# A nanobody against an NLP1-9 GAF domain-containing protein

The target is an NLP1-9 GAF domain-containing protein from Planctomycetota.

Target sequence: MDSAKMLSTMEGICNQHGWHLGVFYLLEDDRLNCAGQETCIKNPHLRAYQEECKKYKFKKGVGVPGRVWQNQNYEWVNNVQNLDVSEYPRAAPAKTMGIKASLGVPYKQDGNFMGVMEFFNINKVECDSAMVQDIMKKCGG

Starting nanobody, numbered sequentially along the chain: QVQLQESGGGLVQAGGSLRLSCAASGSLSSDYSMGWYRQAPGKQREFVAISHDGFTYDAGSVKGRFTISRDNAKNTVYLQMNSLEPEDTAVYYCNVFEGFRDYWGQGTQVTVSA

Modelled complex:
Amino acid sequence: MDSAKMLSTMEGICNQHGWHLGVFYLLEDDRLNCAGQETCIKNPHLRAYQEECKKYKFKKGVGVPGRVWQNQNYEWVNNVQNLDVSEYPRAAPAKTMGIKASLGVPYKQDGNFMGVMEFFNINKVECDSAMVQDIMKKCGG
Amino acid sequence: QVQLQESGGGLVQAGGSLRLSCAASGSLSSDYSMGWYRQAPGKQREFVAISHDGFTYDAGSVKGRFTISRDNAKNTVYLQMNSLEPEDTAVYYCNVFEGFRDYWGQGTQVTVSA
């Protein structure tokens, strides 16, 4: 995977659409894994949430990243604090750090699924289909 | 260009305390985080604590023993380390995160003897 292109895509989406944090879950074997420094942080205190994300490895169908992987389609959550741990394994750190809106999208390079981009906002944000279509296109959809 | 100067490391006996300081200088915006990471020999660098705009957060491994604080007027972050254990032995790195970029200090050695 071209990590520089992935990061540039994430940074562009955060800037254009006002997301506070972007993270990437790379598909490695049968897990989605958030490793390394490939992240976009528009709100500096959300570095702590990015660090917590490194502790989670998602199987297909588990959490937002796992469901996006399984369905090969986006998942929008207006407020993740309304979800329990079975739906959102990161519920506790998300609550501590004020994470509300979440968008997960499949990320592809040259038609190959590489993993899941996630975007977060500390405000509740209603789903905007035009924004989602633009983000999906930028992520190779 | 951002420059970070850590201080306050050293040798301390288990159960003891140390206070680390890190001053940031250079071209910084008004919106950046300051924090601490550490790296023990043969291990990957691990997150310790972060401070931004009154928000603080510390890793579970140090929760209750370490306290991060910040003096914004001096662009300086502190790490108060209490109840130190030999497993806290590491090089401690100051971090500034600003505008999608990490800036790192050279590190300060903390050694905790039994």

All structures and outcomes here are computed predictions, and none comes from a laboratory measurement.

## The aromatic side chains of CDR2 and CDR3

Round 1 tries Asp31Gln + Tyr57Gly + Phe97Gly + Phe100Ala, and predicted binding suffers badly. In the starting design, binder Tyr57 lies against target Ala48, Glu52, Thr96 and Met97 and hydrogen-bonds to Glu52. Binder Phe97 covers target Ile41 and Arg47, Phe100 rests on Cys40 through Lys42, and Asp31 touches Pro44. The variant has no reliable pose. Stripping away so much aromatic surface is the likely cause, though no single mutation can be blamed. The start remains the running best.

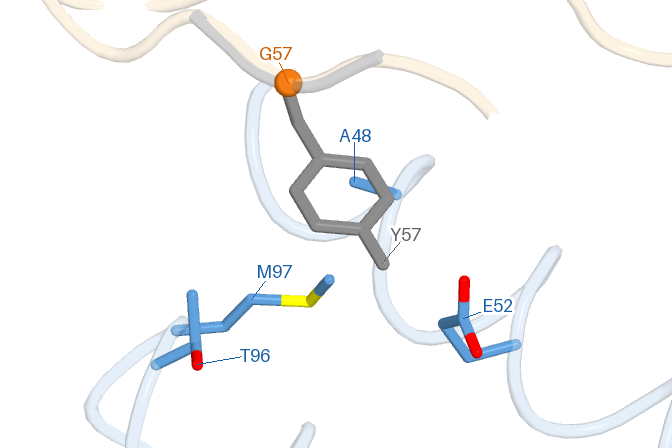
Tyr57Gly is overlaid on the earlier pose near target Ala48, Glu52, Thr96 and Met97, with the old side chain gray, the new one orange and target residues blue. These views use one predicted model apiece and draw its polar contacts as dashes; some don't hold up in repeat predictions, and the text doesn't count them.

Round 2, Phe55Tyr, is a predicted setback. Binder Phe55, in CDR2, sits against target His45 and Met97, and with tyrosine there the nanobody cannot be placed with confidence. The only addition is a hydroxyl, which may lack room or a polar partner on this patch. Phe55 stays.

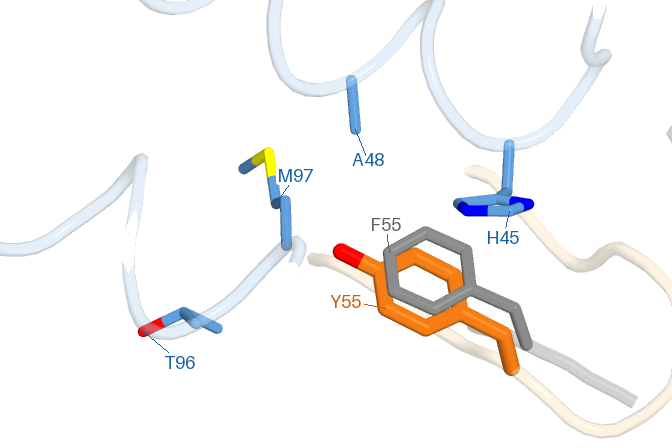
Phe55Tyr is shown with target His45, Ala48, Thr96 and Met97.

In round 3, Phe100Asn is predicted to make binding stronger. The CDR3 phenylalanine lies on the target's Cys40 to Lys42 loop, whereas asparagine hydrogen-bonds to the backbone of Ile41. Loops often expose unpaired backbone groups, which a small amide can probably satisfy better than a nonpolar ring. This variant becomes the running best.

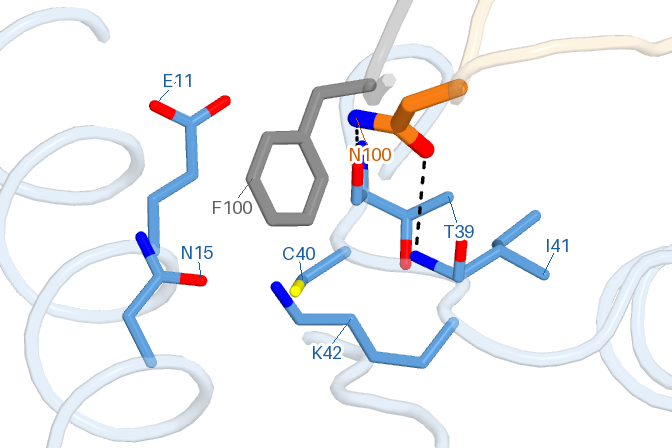
Phe100Asn is shown with target Glu11, Cys40, Ile41 and Lys42.

## Around target Pro44, His45 and Arg47

With Tyr32Phe + Ile50Val + Phe55Leu + Asp102Arg in round 4, modelled binding falls sharply. In the running best, binder Tyr32 only grazes target Pro44, Ile50 leans on Arg47, Phe55 covers His45 and Met97, and Asp102 forms a salt bridge with Arg47. The variant finds no convincing pose. Reversing the charge opposite Arg47 is an obvious suspect, but shrinking positions 50 and 55 could matter too. None of these mutations is kept.

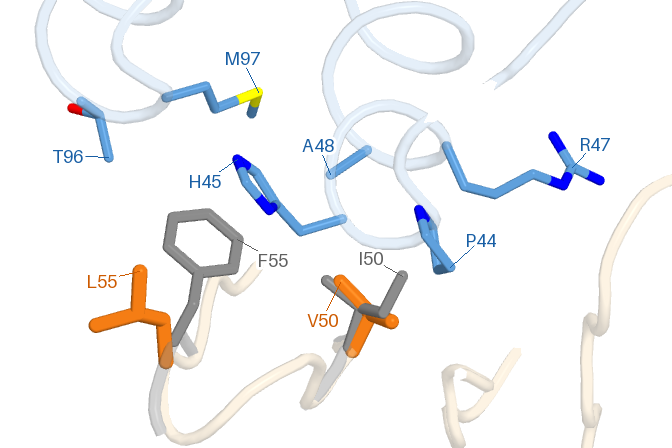
Phe55Leu and Ile50Val are overlaid on the earlier pose near target His45, Arg47 and Met97.

Round 5, His52Tyr, comes out as a neutral change in the prediction. Binder His52, in CDR2, contacts target Pro44 and His45 and hydrogen-bonds to the latter. Tyrosine keeps the packing without the hydrogen bond, suggesting that the bond is dispensable or that the larger ring compensates. The running best retains histidine.

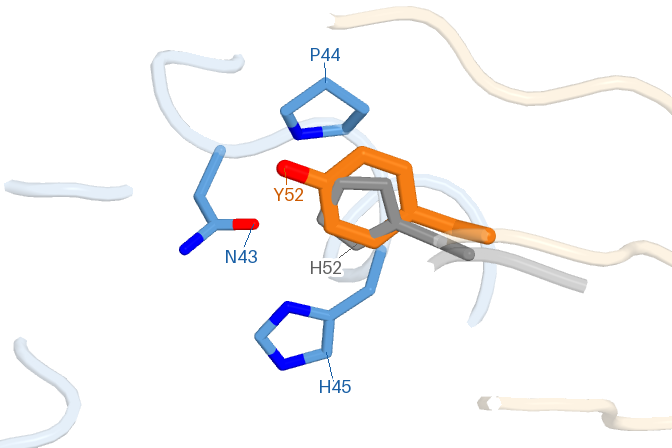
His52Tyr is shown with target Asn43, Pro44 and His45.

Ser33Arg, in round 6, would make binding far weaker on this prediction. The small CDR1 serine sits directly against target Pro44, and arginine leaves no dependable pose. Its long side chain probably cannot fit there, and it may also be repelled by target Arg47. Serine stays.

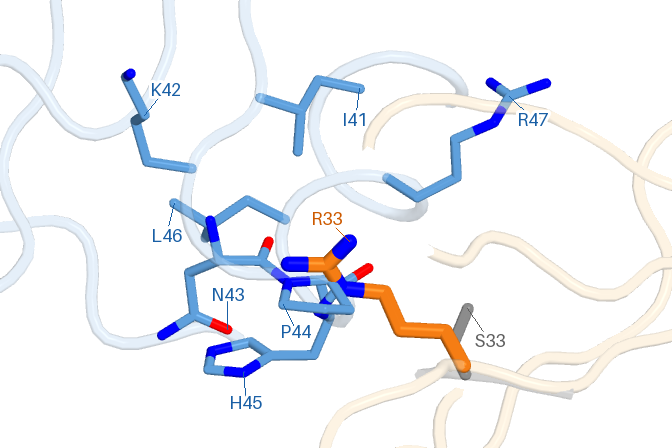
Ser33Arg is overlaid on the earlier pose near target Pro44, His45 and Arg47.

Round 7 tests Phe97Leu, and predicted binding improves. In CDR3, leucine touches the same target residues as phenylalanine: Ile41, Pro44 and Arg47. Nearby, binder Asn100 gains contact with target Cys40. A smaller hydrophobic side chain may let the loop settle more snugly, although the contacts alone do not establish this. Leu97 joins Asn100 in the running best.

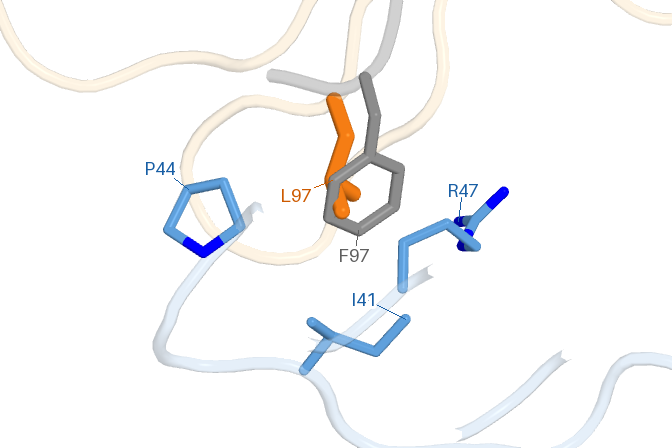
Phe97Leu is shown with target Ile41, Pro44 and Arg47.

Round 8 combines Ser33Ile + His52Leu + Asn95Asp + Asn100His, a large predicted setback. In the running best, binder Ser33 and His52 both meet target Pro44, His52 hydrogen-bonds to His45, and Asn95 brushes Arg47. Binder Asn100 now hydrogen-bonds to target Glu11 as well as the Ile41 backbone. No trustworthy pose emerges for the variant. Crowding at position 33 and disrupted hydrogen bonds are both plausible causes, and the whole set is dropped.

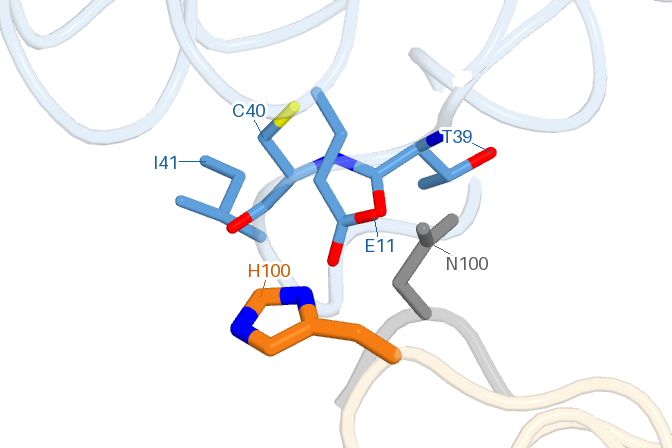
Asn100His is shown with target Glu11, Thr39, Cys40 and Ile41.

In round 9, Ser33Tyr is expected to make binding much weaker. The serine's contact with target Pro44 again gives way to an uncertain pose. Tyrosine is uncharged yet fares as poorly as arginine, which points to bulk as the shared problem and also fits the isoleucine in round 8. The running best is unchanged.

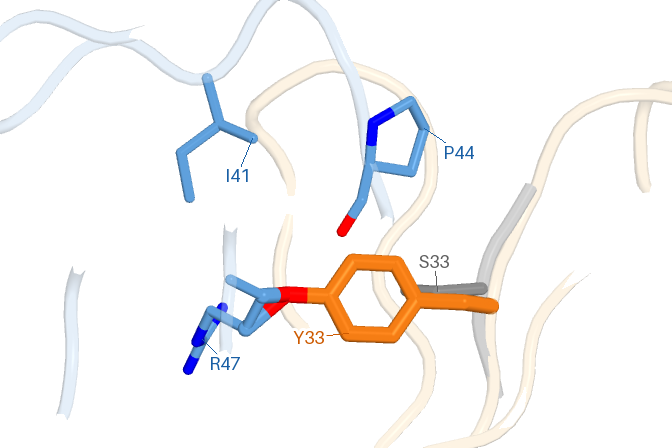
Ser33Tyr is shown with target Ile41, Pro44 and Arg47.

## CDR1 and the CDR2 contact patch

Round 10 introduces Ser29Phe, and modelled binding is essentially unaffected. Neither side chain at this CDR1 position makes a lasting contact with the target, so the added hydrophobic surface appears to have nothing to rest on. The mutation is not carried forward.

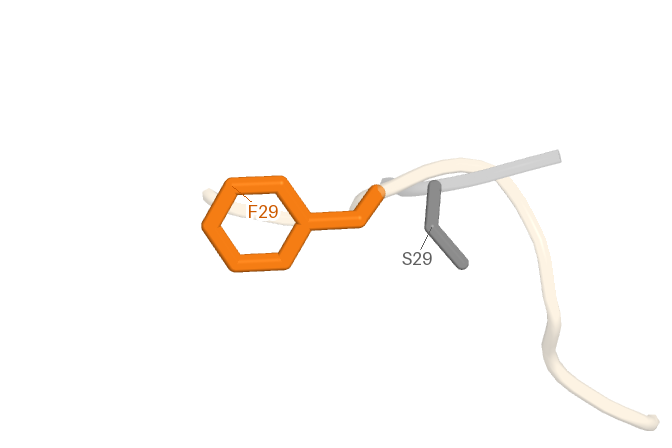
Ser29Phe is shown with no target residue close enough to draw.

Round 11, Ile50Tyr + His52Ala + Phe55His + Asn100Met, is a major setback in the prediction. These mutations enlarge the binder residue against target Arg47, remove the ring on Pro44 and His45, and put a more polar ring on His45, Ala48 and Met97. They also take away the amide that serves target Glu11 and Ile41. With no settled pose, their effects cannot be separated. The running best stands.

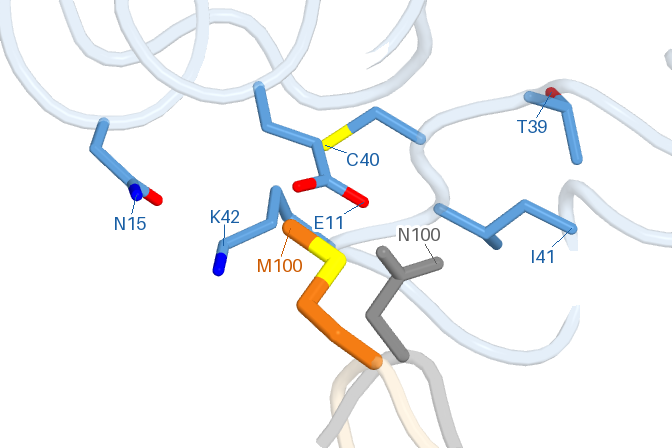
Asn100Met is overlaid on the earlier pose near target Glu11, Cys40 and Ile41.

Round 12 returns to His52Tyr, now alongside Leu97, and predicted binding is about the same. Tyrosine again covers target Pro44 and His45 without histidine's hydrogen bonds, while binder Asp31, Ser33 and Leu97 lose contact with Pro44. The larger ring may make up for those losses. Histidine remains in the running best.

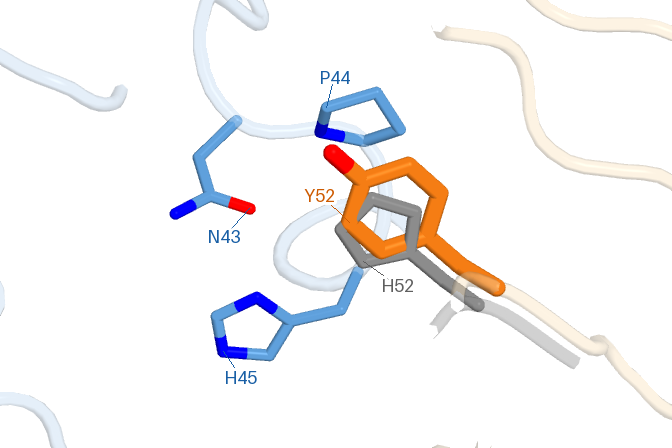
His52Tyr is shown in the Leu97 background with target Asn43, Pro44 and His45.

With Ser33Ala + His52Tyr + Asp53Glu + Gly99Ser in round 13, computed binding improves. Binder Tyr52 rests on target Pro44 and His45, Ala33 only skims Pro44, and Asp31 no longer packs against it. Binder positions 53 and 99 have no persistent target contact before or after. His52Tyr alone is neutral, so the gain seems to need at least one of its companions, but the contacts do not reveal which. Alanine does fit the apparent size limit at position 33. All four mutations enter the running best.

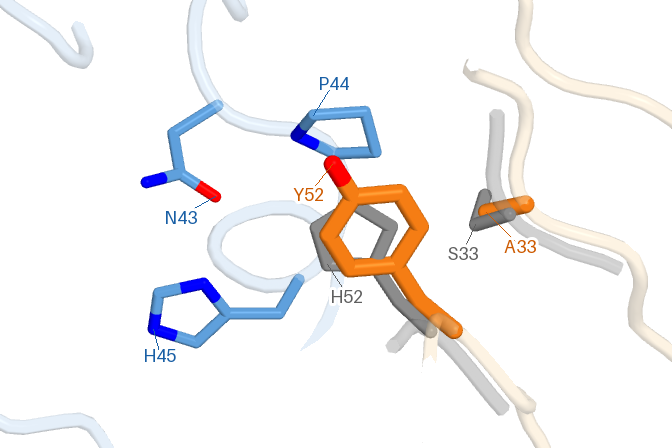
His52Tyr and Ser33Ala are shown with target Asn43, Pro44 and His45.

## Binder positions 52, 57 and 97

Round 14 brings Asp31Glu + Tyr52Met + Tyr57Val + Leu97Ile, a predicted setback. The pose shifts: binder Glu31 hydrogen-bonds to target His45, Met52 stays on Pro44 and His45, and Ile97 trades Ile41 for Lys42 and Asn43. Binder Val57 reaches only target Ala48, giving up tyrosine's contacts with Glu52, Thr96 and Met97. Binder Tyr37 also loses target Glu51, and Asn100 loses Glu11. New hydrogen bonds from binder Asn95 to target Arg47 and between the backbones of binder Asn100 and target Lys42 apparently do not compensate. The variant is set aside.

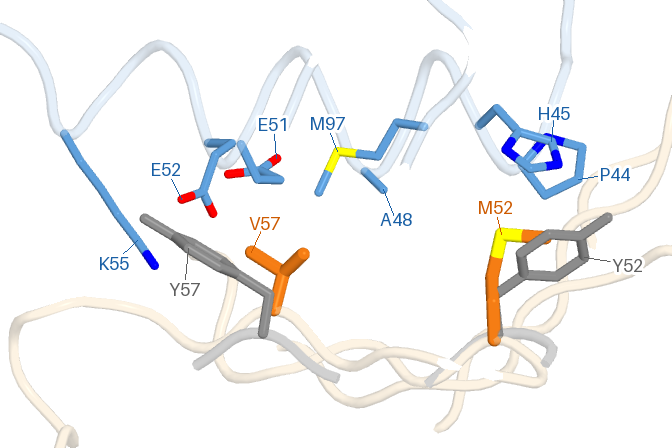
Tyr57Val and Tyr52Met are shown with the old binder overlaid on the new pose, near target Pro44, His45, Ala48, Glu52 and Met97.

In round 15, Tyr52Leu + Tyr57Leu + Leu97Gln + Asn100Met would make binding far weaker, according to the prediction. The nanobody adopts a different pose. Binder Leu52 moves from target Pro44 and His45 to Ile122, Leu57 lands on His45, and Gln97 leaves its hydrophobic patch for a backbone hydrogen bond with Asn123. Binder Met100 abandons target Glu11 and Ile41 for Gly18, Trp19, Val125 and Met131. Replacing several anchors together probably leaves too little to hold the original arrangement. These mutations are discarded.

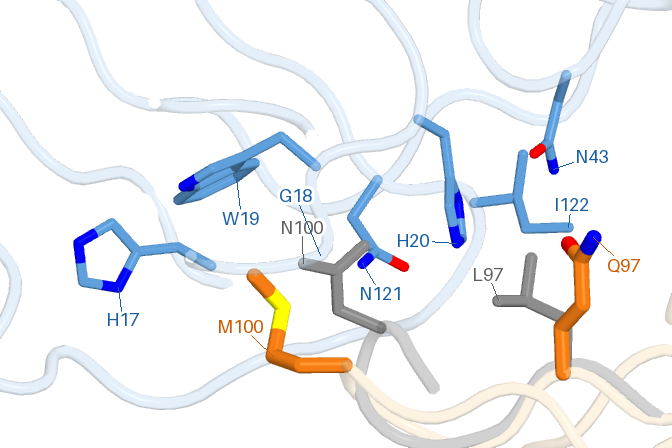
Asn100Met and Leu97Gln are shown with the old binder overlaid on the new pose, near target Gly18, Trp19, Asn121 and Ile122.

## The interface as a whole

The best design overall comes from round 13 and carries Ser33Ala + His52Tyr + Asp53Glu + Phe97Leu + Gly99Ser + Phe100Asn. Its predicted binding is far better than that of the start, and its modelled interface is moderately confident.

Final sequence: QVQLQESGGGLVQAGGSLRLSCAASGSLSSDYAMGWYRQAPGKQREFVAISYEGFTYDAGSVKGRFTISRDNAKNTVYLQMNSLEPEDTAVYYCNVLESNRDYWGQGTQVTVSA

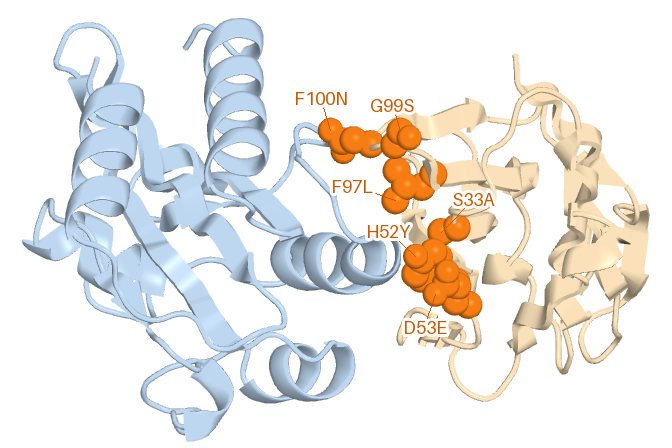
The whole final complex is shown with the target pale blue, the binder pale orange and side chains that differ from the start as orange spheres.

The predictions favor aromatic cover along the target's helical surface. At binder position 52, histidine or tyrosine suits target Pro44 and His45. Phe55 lies on target His45, Ala48 and Met97, while Tyr57 spans Ala48, Glu52, Thr96 and Met97 and hydrogen-bonds to Glu52. In CDR3, the best-supported choices are leucine at 97, against target Ile41, Pro44 and Arg47, and asparagine at 100, pairing with Glu11 and the Ile41 backbone.

The modelled interface also surrounds the target's charges. Target Arg47 meets the acidic binder Asp102 and the hydrophobic Ile50, while framework Tyr37 hydrogen-bonds to target Arg47 and Glu51, and framework Phe47 rests on Glu51. None of these binder residues is tested alone, so their importance is inferred from their contacts.

The predictions argue against anything bulky at binder position 33, where serine or alanine fits, and against tyrosine at 55. They also disfavor combinations that replace Tyr57 with a smaller residue or put a positive charge opposite target Arg47, though those mutations are never isolated.